# Side-chain changes in a minibinder against a DUF4468 protein

The target is a DUF4468 domain-containing protein from Bacteroidota: MIMKKTILTISLLVAISINIVGQNDTGFNSVPVVNGKVVFEQFIITNPDYSADQNYAQLQKWVKSRYSGSPLLSGIRFDEKSNFVTVSAAANLVLPVNSAGVREEMIINYRFDATMTGAGCMVVIRDITYQSPKKDGDSFFSKKYTAEQTITDSSVNTPGAEGELRSNLRKASLDFFNGLYSEFNSLF

The starting binder has 64 residues and three helices: MDIAALAQLAFQIYRQLRDEIRAMSDPDDDSKFFSSEYPNPLGMTFPEVFQKAVEKAEKKLAAQ

Backbone model:
């Protein structure tokens, strides 16, 4: 049963990915924009031998384990009538080494929404913002930058050090979200 | 039922509904589209949009 679920999930994910991207076997290699907003969307196929309620219970368990231990939990809300969960979270994001030999760090804030049905789980990642973790007392309020301002195709096409920072932020963000979707795929 | 065909069709229908709803919405206010509590202009909450897409896909496949 587990082996059947794994095989089916892998096959269907490859088929879905081929329809849109056409050049890699999993995940996002660019930042999707829907109506001016950065929104990642992926449909996760679940084992058809389990009901939506059973798979939702697994999702709830994973969410609680994955996020309830976070030092700065922003919020988790379950809606069991709709087999829905939404999570607002933050994480440290270590960027690729830049041309000066430095690995910069950012706090990435994001929200995901997951809706479980008998056919699978729709997972949306949205409301993505960034802020510097370093506050040396120069400012009490760390400025937040949206994904729309920083990691889109047009935003990374900027000369100089700012363009390099945005490009590295985009690479790190794609790796982070692809990893998160990989965690979702392994649940079901 | 063919789960792969269902998933593909449901995701296609979801994207159509999403694009229709977002075209009627303020592009700077995703909270209305993604709300689990307040309906969008088509009268659906966000979980209902995806559930409706699955339901439509099921009906379409069953009619074949």
């Amino acid at each position: 049963m587990i082996m059947k679920k794994t095989i089916l999930t892998i096959s269907l994910l490859v088929a879905i990915s081929i329809n849109i991207v056409g050049q890699n076997d999993t995940g996002f290699n660019s930042v999707p924009v829907v109506n001016g907003k950065v929104v990642f969307e992926q449909f996760i196929i679940t084992n058809p031998d389990y009901s939506a309620d059973q798979n939702y219970a697994q999702l709830q368990k994973w969410v609680k384990s994955r996020y309830s231990g976070s030092p700065l939990l922003s919020g988790i809300r379950f809606d069991e009538k709709s087999n829905f969960v939404t999570v607002s979270a933050a994480a440290n994001l270590v960027l690729p080494v830049n041309s000066a030999g430095v690995r910069e760090e950012m706090i990435i804030n994001y929200r995901f929404d997951a809706t479980m049905t008998g056919a699978g789980c729709m997972v949306v990642i949205r409301d993505i913002t960034y802020q510097s973790p370093k506050k040396d007392g120069d400012s009490f309020f760390s400025k937040k930058y949206t994904a729309e301002q920083t990691i889109t195709d047009s935003s990374v096409n900027t000369p100089g050090a700012e363009g390099e920072l945005r490009s590295n932020l985009r690479k790190a963000s794609l790796d982070f979200f692809n990893g998160l979707y990989s965690e979702f795929n392994s649940l079901f | 039922m063919d789960i792969a065909a269902l998933a593909q069709l449901a995701f296609q229908i979801y994207r159509q509904l999403r694009d229709e709803i977002r075209a009627m919405s303020d592009p700077d206010d995703d909270s209305k589209f993604f709300s689990s509590e307040y309906p969008n202009p088509l009268g659906m909450t966000f979980p209902e949009v995806f559930q409706k897409a699955v339901e439509k896909a099921e009906k379409k496949l069953a009619a074949q």

The site is a face of the target's β-strands and the neighbouring loops. It mixes hydrophobic residues (F43, I45, F84, M122, V124) with charged ones (E41, R77, R126). All structures and outcomes here are computed, not measured.

Each candidate is made from, and compared with, the best design so far, called the parent. Changes are always to the binder.

## 1. P27D

Binder P27, in a loop, only grazes target N35 and K37. The P27D variant is predicted to bind about as strongly as the parent. The aspartate makes no lasting contact, suggesting that this position contributes little. The parent keeps proline.

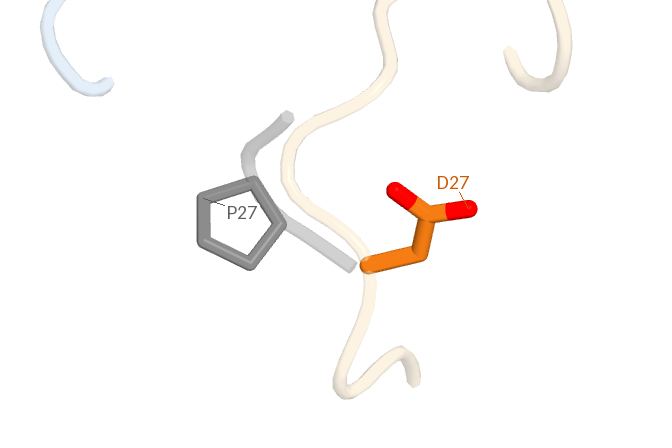
P27D, with the old binder laid onto the new pose, the old side chain gray and the new one orange; target residues, blue in other close-ups, are too distant to appear. Throughout, dashed lines are the polar contacts of just the one model drawn; the discussion ignores those that don't recur across predictions.

## 2. D19W+V54H

D19 in helix 1 brushes target V34, while V54 in helix 3 rests against target A119. Together, the changes are predicted to hurt binding, and both are dropped. The candidate cannot be placed reliably on the target, so contacts offer no explanation, and either change could be responsible.

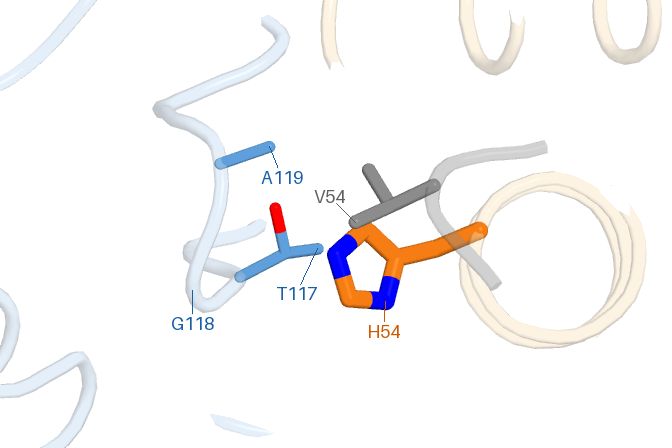
V54H with target T117, G118 and A119.

## 3. P47L

P47 in helix 3 lies against target S82 and F84. The prediction marks P47L as probably a far worse binder, and no dependable bound arrangement emerges. Proline's compact ring or its constraint on the backbone may matter here, and leucine supplies neither. Proline stays.

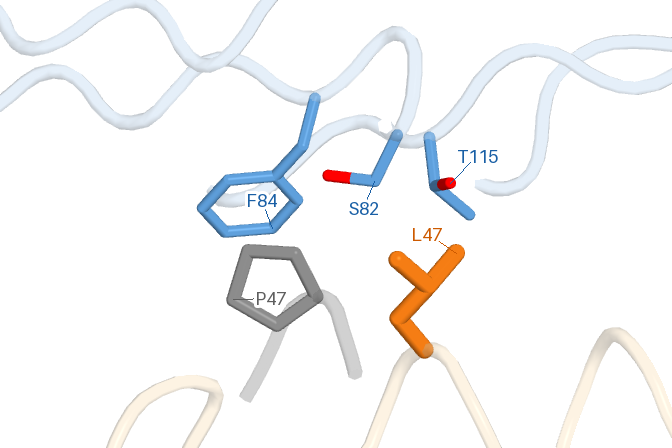
P47L with target S82, F84 and T115.

## 4. I3R

I3, near the start of helix 1, makes only glancing contact with target I45 and P48. Predicted affinity rises with I3R. The arginine meets target P48 and hydrogen-bonds to the T46 side chain and the backbones of T46, G118 and A119. Its length and hydrogen-bond donors probably suit these loops better than isoleucine's short, nonpolar side chain. This candidate becomes the parent.

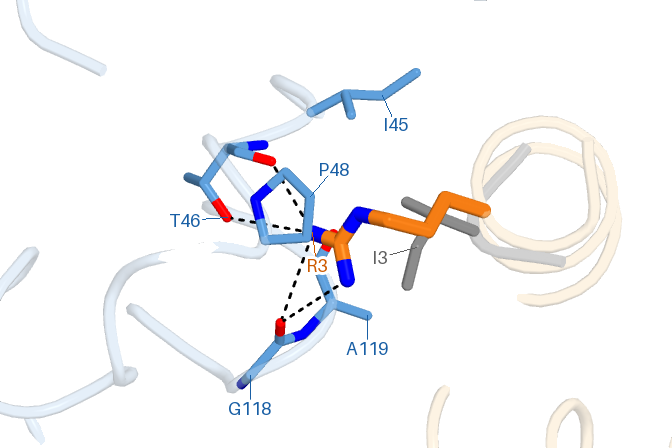
I3R with target I45, T46, P48, G118 and A119.

## 5. Y14F

Y14 in helix 1 sits against target E41 and M122 and hydrogen-bonds to E41. The Y14F variant is predicted to bind less strongly than the parent. Phenylalanine keeps only M122, the binder shifts, and packing is lost between binder R18 and target E41 and between binder V54 and target A119. The hydroxyl likely helps anchor the helix, and tyrosine is retained.

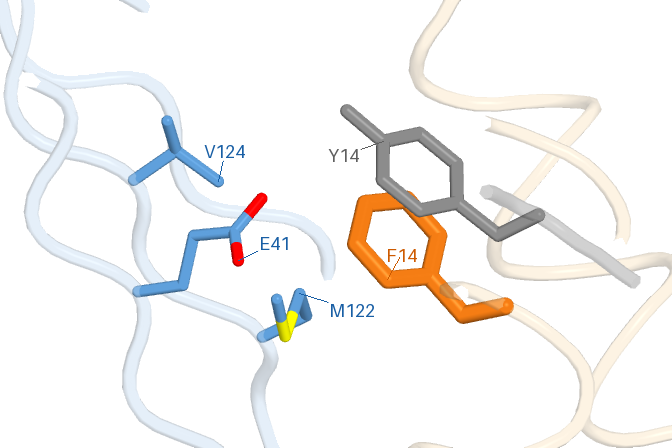
Y14F with target E41, M122 and V124.

## 6. S35N

S35 lies in a binder loop with no persistent target contact. The S35N change is computed to be neutral for binding. Asparagine finds no partner either. Binder F46 and F50 gain contacts with target D113 and T115, respectively, without evident benefit. The parent stands.

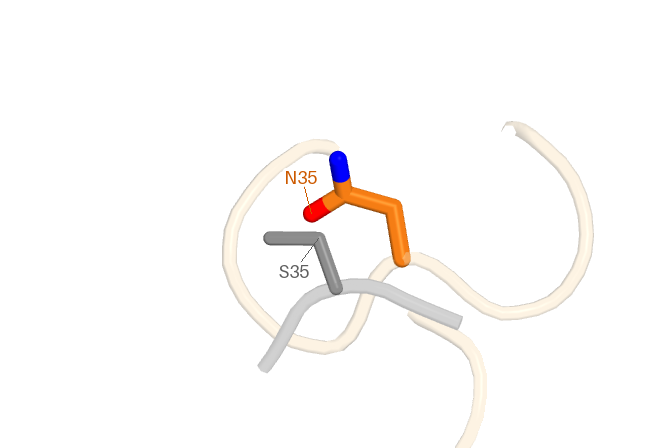
S35N, with no target residue near enough to show.

## 7. Y14K

The parent's Y14 offers its ring to target E41 and M122 and its hydroxyl to E41. Y14K is expected to be a far worse binder, and its placement is uncertain. Although lysine could in principle pair with glutamate, a positive charge apparently cannot replace the ring and hydroxyl. The milder loss with phenylalanine suggests that both contribute. Y14 remains.

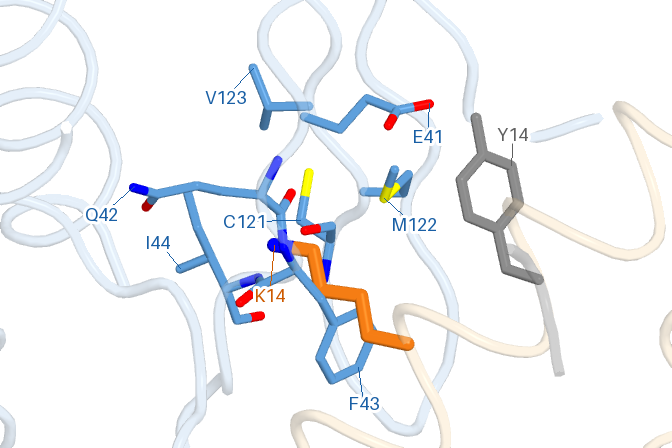
Y14K laid onto the earlier design's pose, with target residues including E41, F43 and M122.

## 8. A7M+D30E

A7 in helix 1 nestles against target F43 and I45. D30 in helix 2 touches target K37 and lies near the like-charged D127. Predicted affinity falls with A7M+D30E.

Methionine keeps alanine's partners and adds target A119 and G120, while glutamate still touches K37. However, binder R3 loses its hydrogen bonds to target T46, and binder V54 leaves target A119. Methionine may crowd its neighbours, though the changes are not tested separately. Neither is kept.

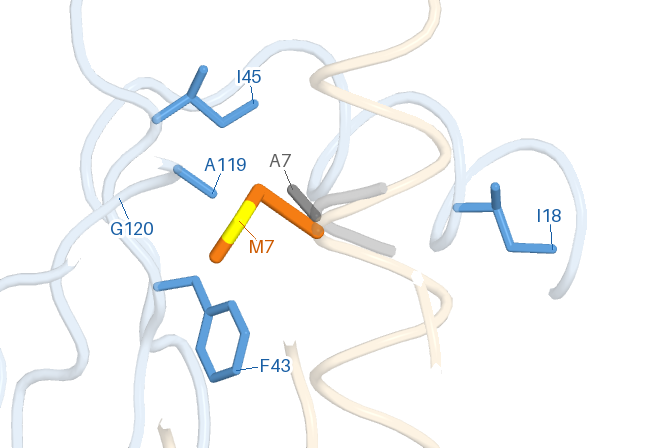
A7M with target residues including F43, I45, A119 and G120.

## 9. F50V

F50 in helix 3 presses against target F43, T117 and M122. The F50V variant is predicted to bind far more strongly than the parent. Valine contacts target T115 and M122. Elsewhere, binder F11 reaches target Q42, and binder S36 gains packing and a hydrogen bond with target D79. The smaller side chain plausibly lets the binder settle more closely onto the strands. F50V is carried forward.

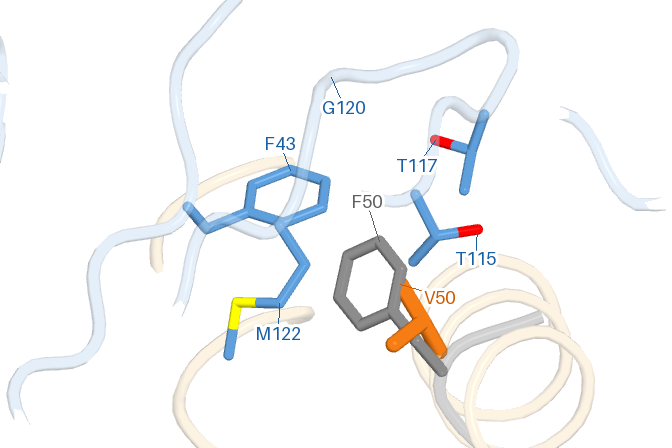
F50V with target F43, T115, T117, G120 and M122.

## 10. S31E

S31 in helix 2 just reaches target R126. The S31E change is predicted to be neutral for binding. Glutamate forms a salt bridge with R126 but also approaches target D127, so attraction and repulsion may cancel. Serine stays.

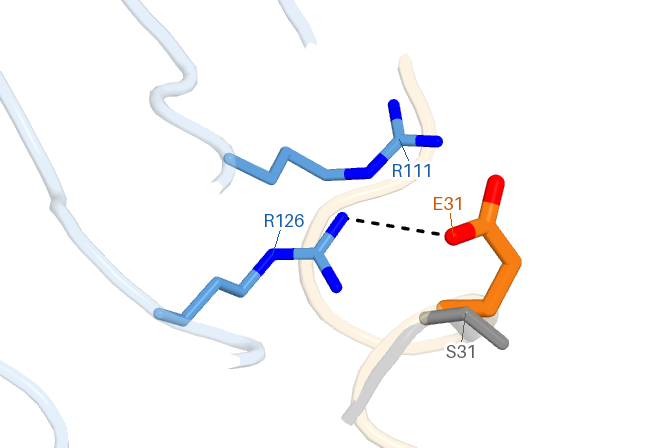
S31E with target R111 and R126, the old binder laid onto the new pose.

## 11. A4L

A4 in helix 1 has marginal contact with target I45. By prediction, A4L is probably a neutral change. Leucine also only skims I45, so its extra hydrophobic surface seems to go unused. The change is not adopted.

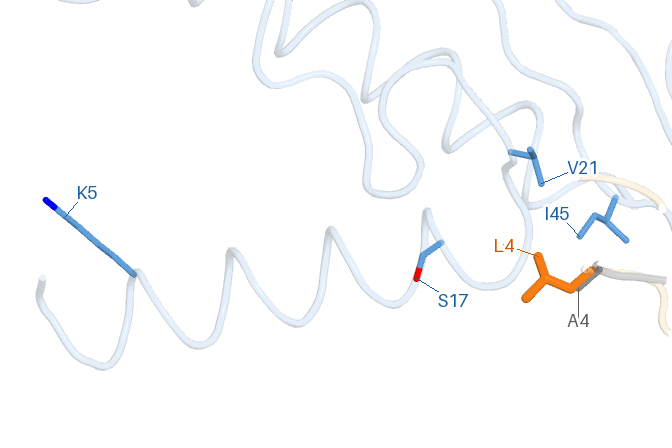
A4L with target K5, S17, V21 and I45.

## 12. A7V+V50F

Binder A7 contacts target F43 and I45, and binder V50 contacts target T115 and M122. Predicted affinity drops sharply with A7V+V50F.

V7 keeps alanine's partners, and F50 adds target F43 and T117, but the contacts with target Q42 and D79 gained in candidate 9 disappear. That earlier single change points to the returning phenylalanine as the likely cause, although A7V may contribute. A side chain can apparently touch more residues yet worsen the overall fit. Both changes are discarded.

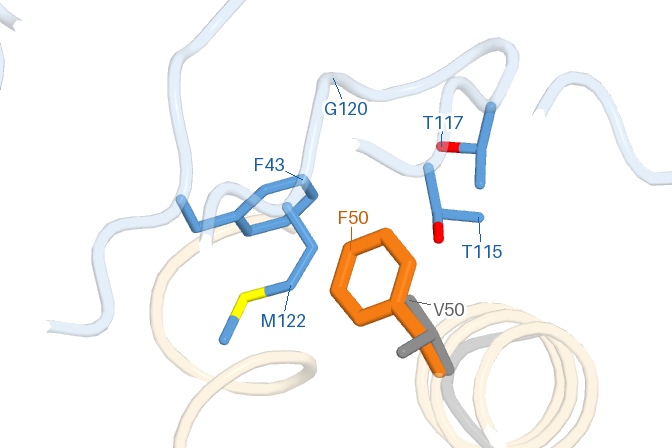
V50F with target F43, T115, T117, G120 and M122, the old binder laid onto the new pose.

## 13. R22L+D30F

R22 in helix 1 leans on target N35, and D30 in helix 2 on target K37. The R22L+D30F variant is predicted to bind more strongly than the parent. Leucine retains N35, while phenylalanine spreads across target V34, N35, K37 and V39. Covering the valines and the lysine's hydrocarbon stem is a plausible benefit, but neither change can be credited alone. Both enter the parent.

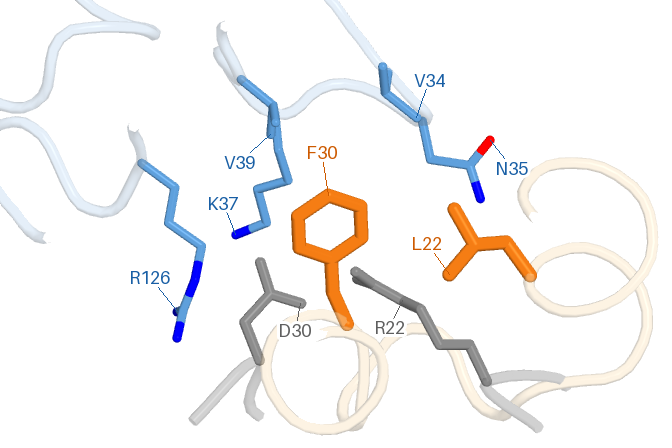
R22L+D30F with target V34, N35, K37, V39 and R126.

## 14. Q12E

Q12 in helix 1 has no regular partner on the target. The Q12E change is modelled as neutral for binding. Glutamate is equally unengaged, which probably explains why its charge is tolerated. The parent is unchanged.

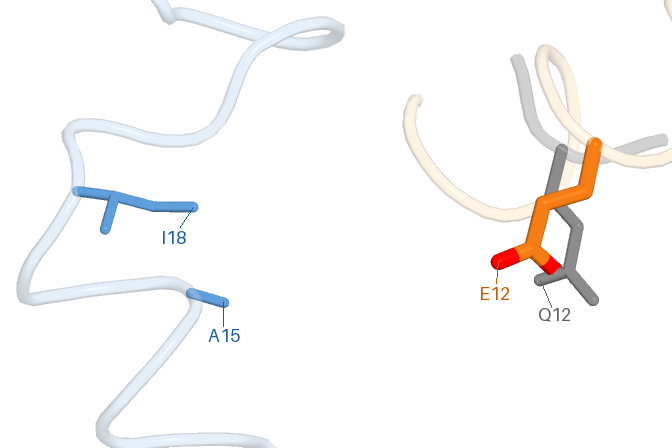
Q12E with target A15 and I18.

## 15. A10R

A10 in helix 1 rests on target F43. The prediction makes A10R probably a worse binder. Arginine keeps F43, contacts target A119 and hydrogen-bonds to its backbone. Meanwhile, binder R3 loses its bonds to that backbone and the target T46 side chain, and binder L6 loses A119. The new arginine appears to compete for an already occupied loop. Alanine is kept.

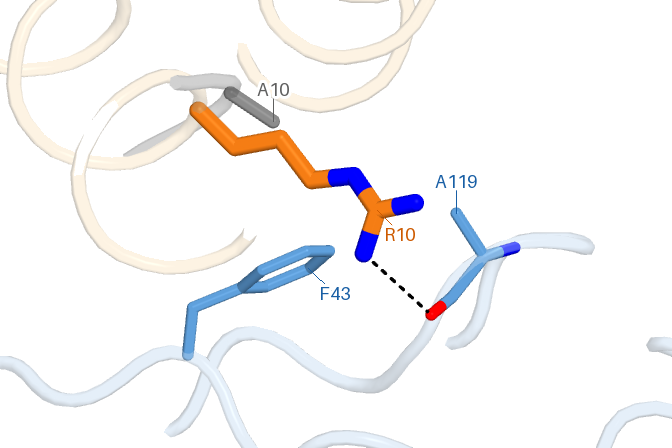
A10R with target F43 and A119.

## 16. S36N

Binder loop residue S36 hydrogen-bonds to target R77 and D79 and lies against D79 and F84. Predicted affinity stays about level with S36N. Asparagine preserves the hydrogen bonds and the F84 contact, so either small polar residue seems able to do the job. The parent retains serine.

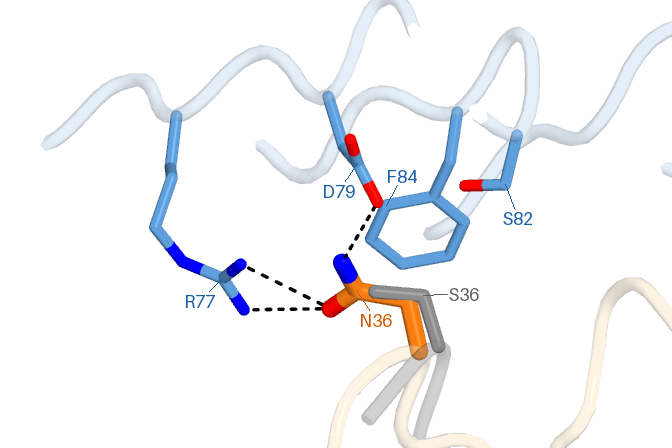
S36N with target R77, D79, S82 and F84.

## 17. A4F

Binder A4 scarcely reaches target I45. The A4F variant is predicted to bind about as strongly as the parent. The ring does settle against I45, while binder F30 loses target N35. As with leucine, extra bulk here brings no apparent net gain, and alanine stays.

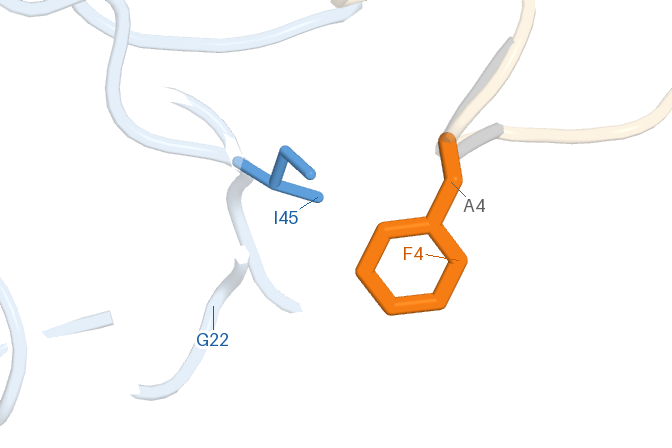
A4F with target G22 and I45, the old binder laid onto the new pose.

## 18. A10Q

Binder A10 sits against target F43. The A10Q change is predicted to be neutral for binding and is not kept. Glutamine maintains the F43 contact. As with A10R, binder R3 loses the target T46 side-chain bond and binder L6 loses target A119, so those losses alone hardly explain arginine's penalty. Glutamine leaves R3 bonded to the A119 backbone, which may be the difference.

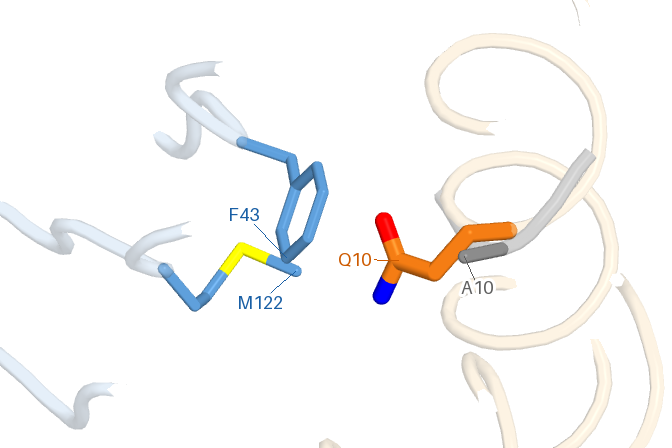
A10Q with target F43 and M122.

## The resulting design

The best design carries I3R+R22L+D30F+F50V and is predicted to bind far better than the start: MDRAALAQLAFQIYRQLRDEILAMSDPDDFSKFFSSEYPNPLGMTFPEVVQKAVEKAEKKLAAQ

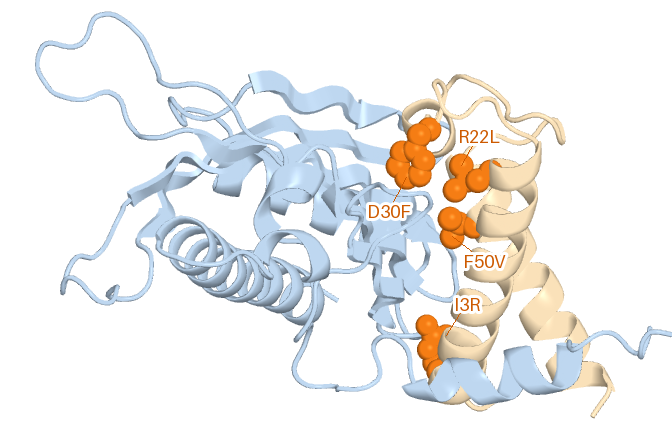
The final complex, with the target pale blue, the binder pale orange and side chains that differ from the start as orange spheres.

Along binder helix 1, the predictions favor arginine at position 3 to hydrogen-bond with the target's T46 and A119 loops, and tyrosine at 14 to engage target E41 and M122. Binder A7, A10 and F11 cover target F43, and binder R18 forms a salt bridge with E41.

The hydrophobic pair L22 and F30 is favored beside target residues 34 to 39, with binder F34 covering target V124 and R126. A small polar residue at binder position 36 suits target R77 and D79, next to the salt bridge from binder E37 to R77. In helix 3, the predictions favor proline at 47 against target F84 and a compact valine at 50 against target T115 and M122.

They argue against phenylalanine at binder position 50, leucine at 47, arginine at 10, the A7M+D30E and D19W+V54H pairs, and loss of the hydroxyl or ring at 14. The changes tried at 4, 12, 27, 31 and 35 make little predicted difference. New contacts seem most useful when they leave the established ones in place.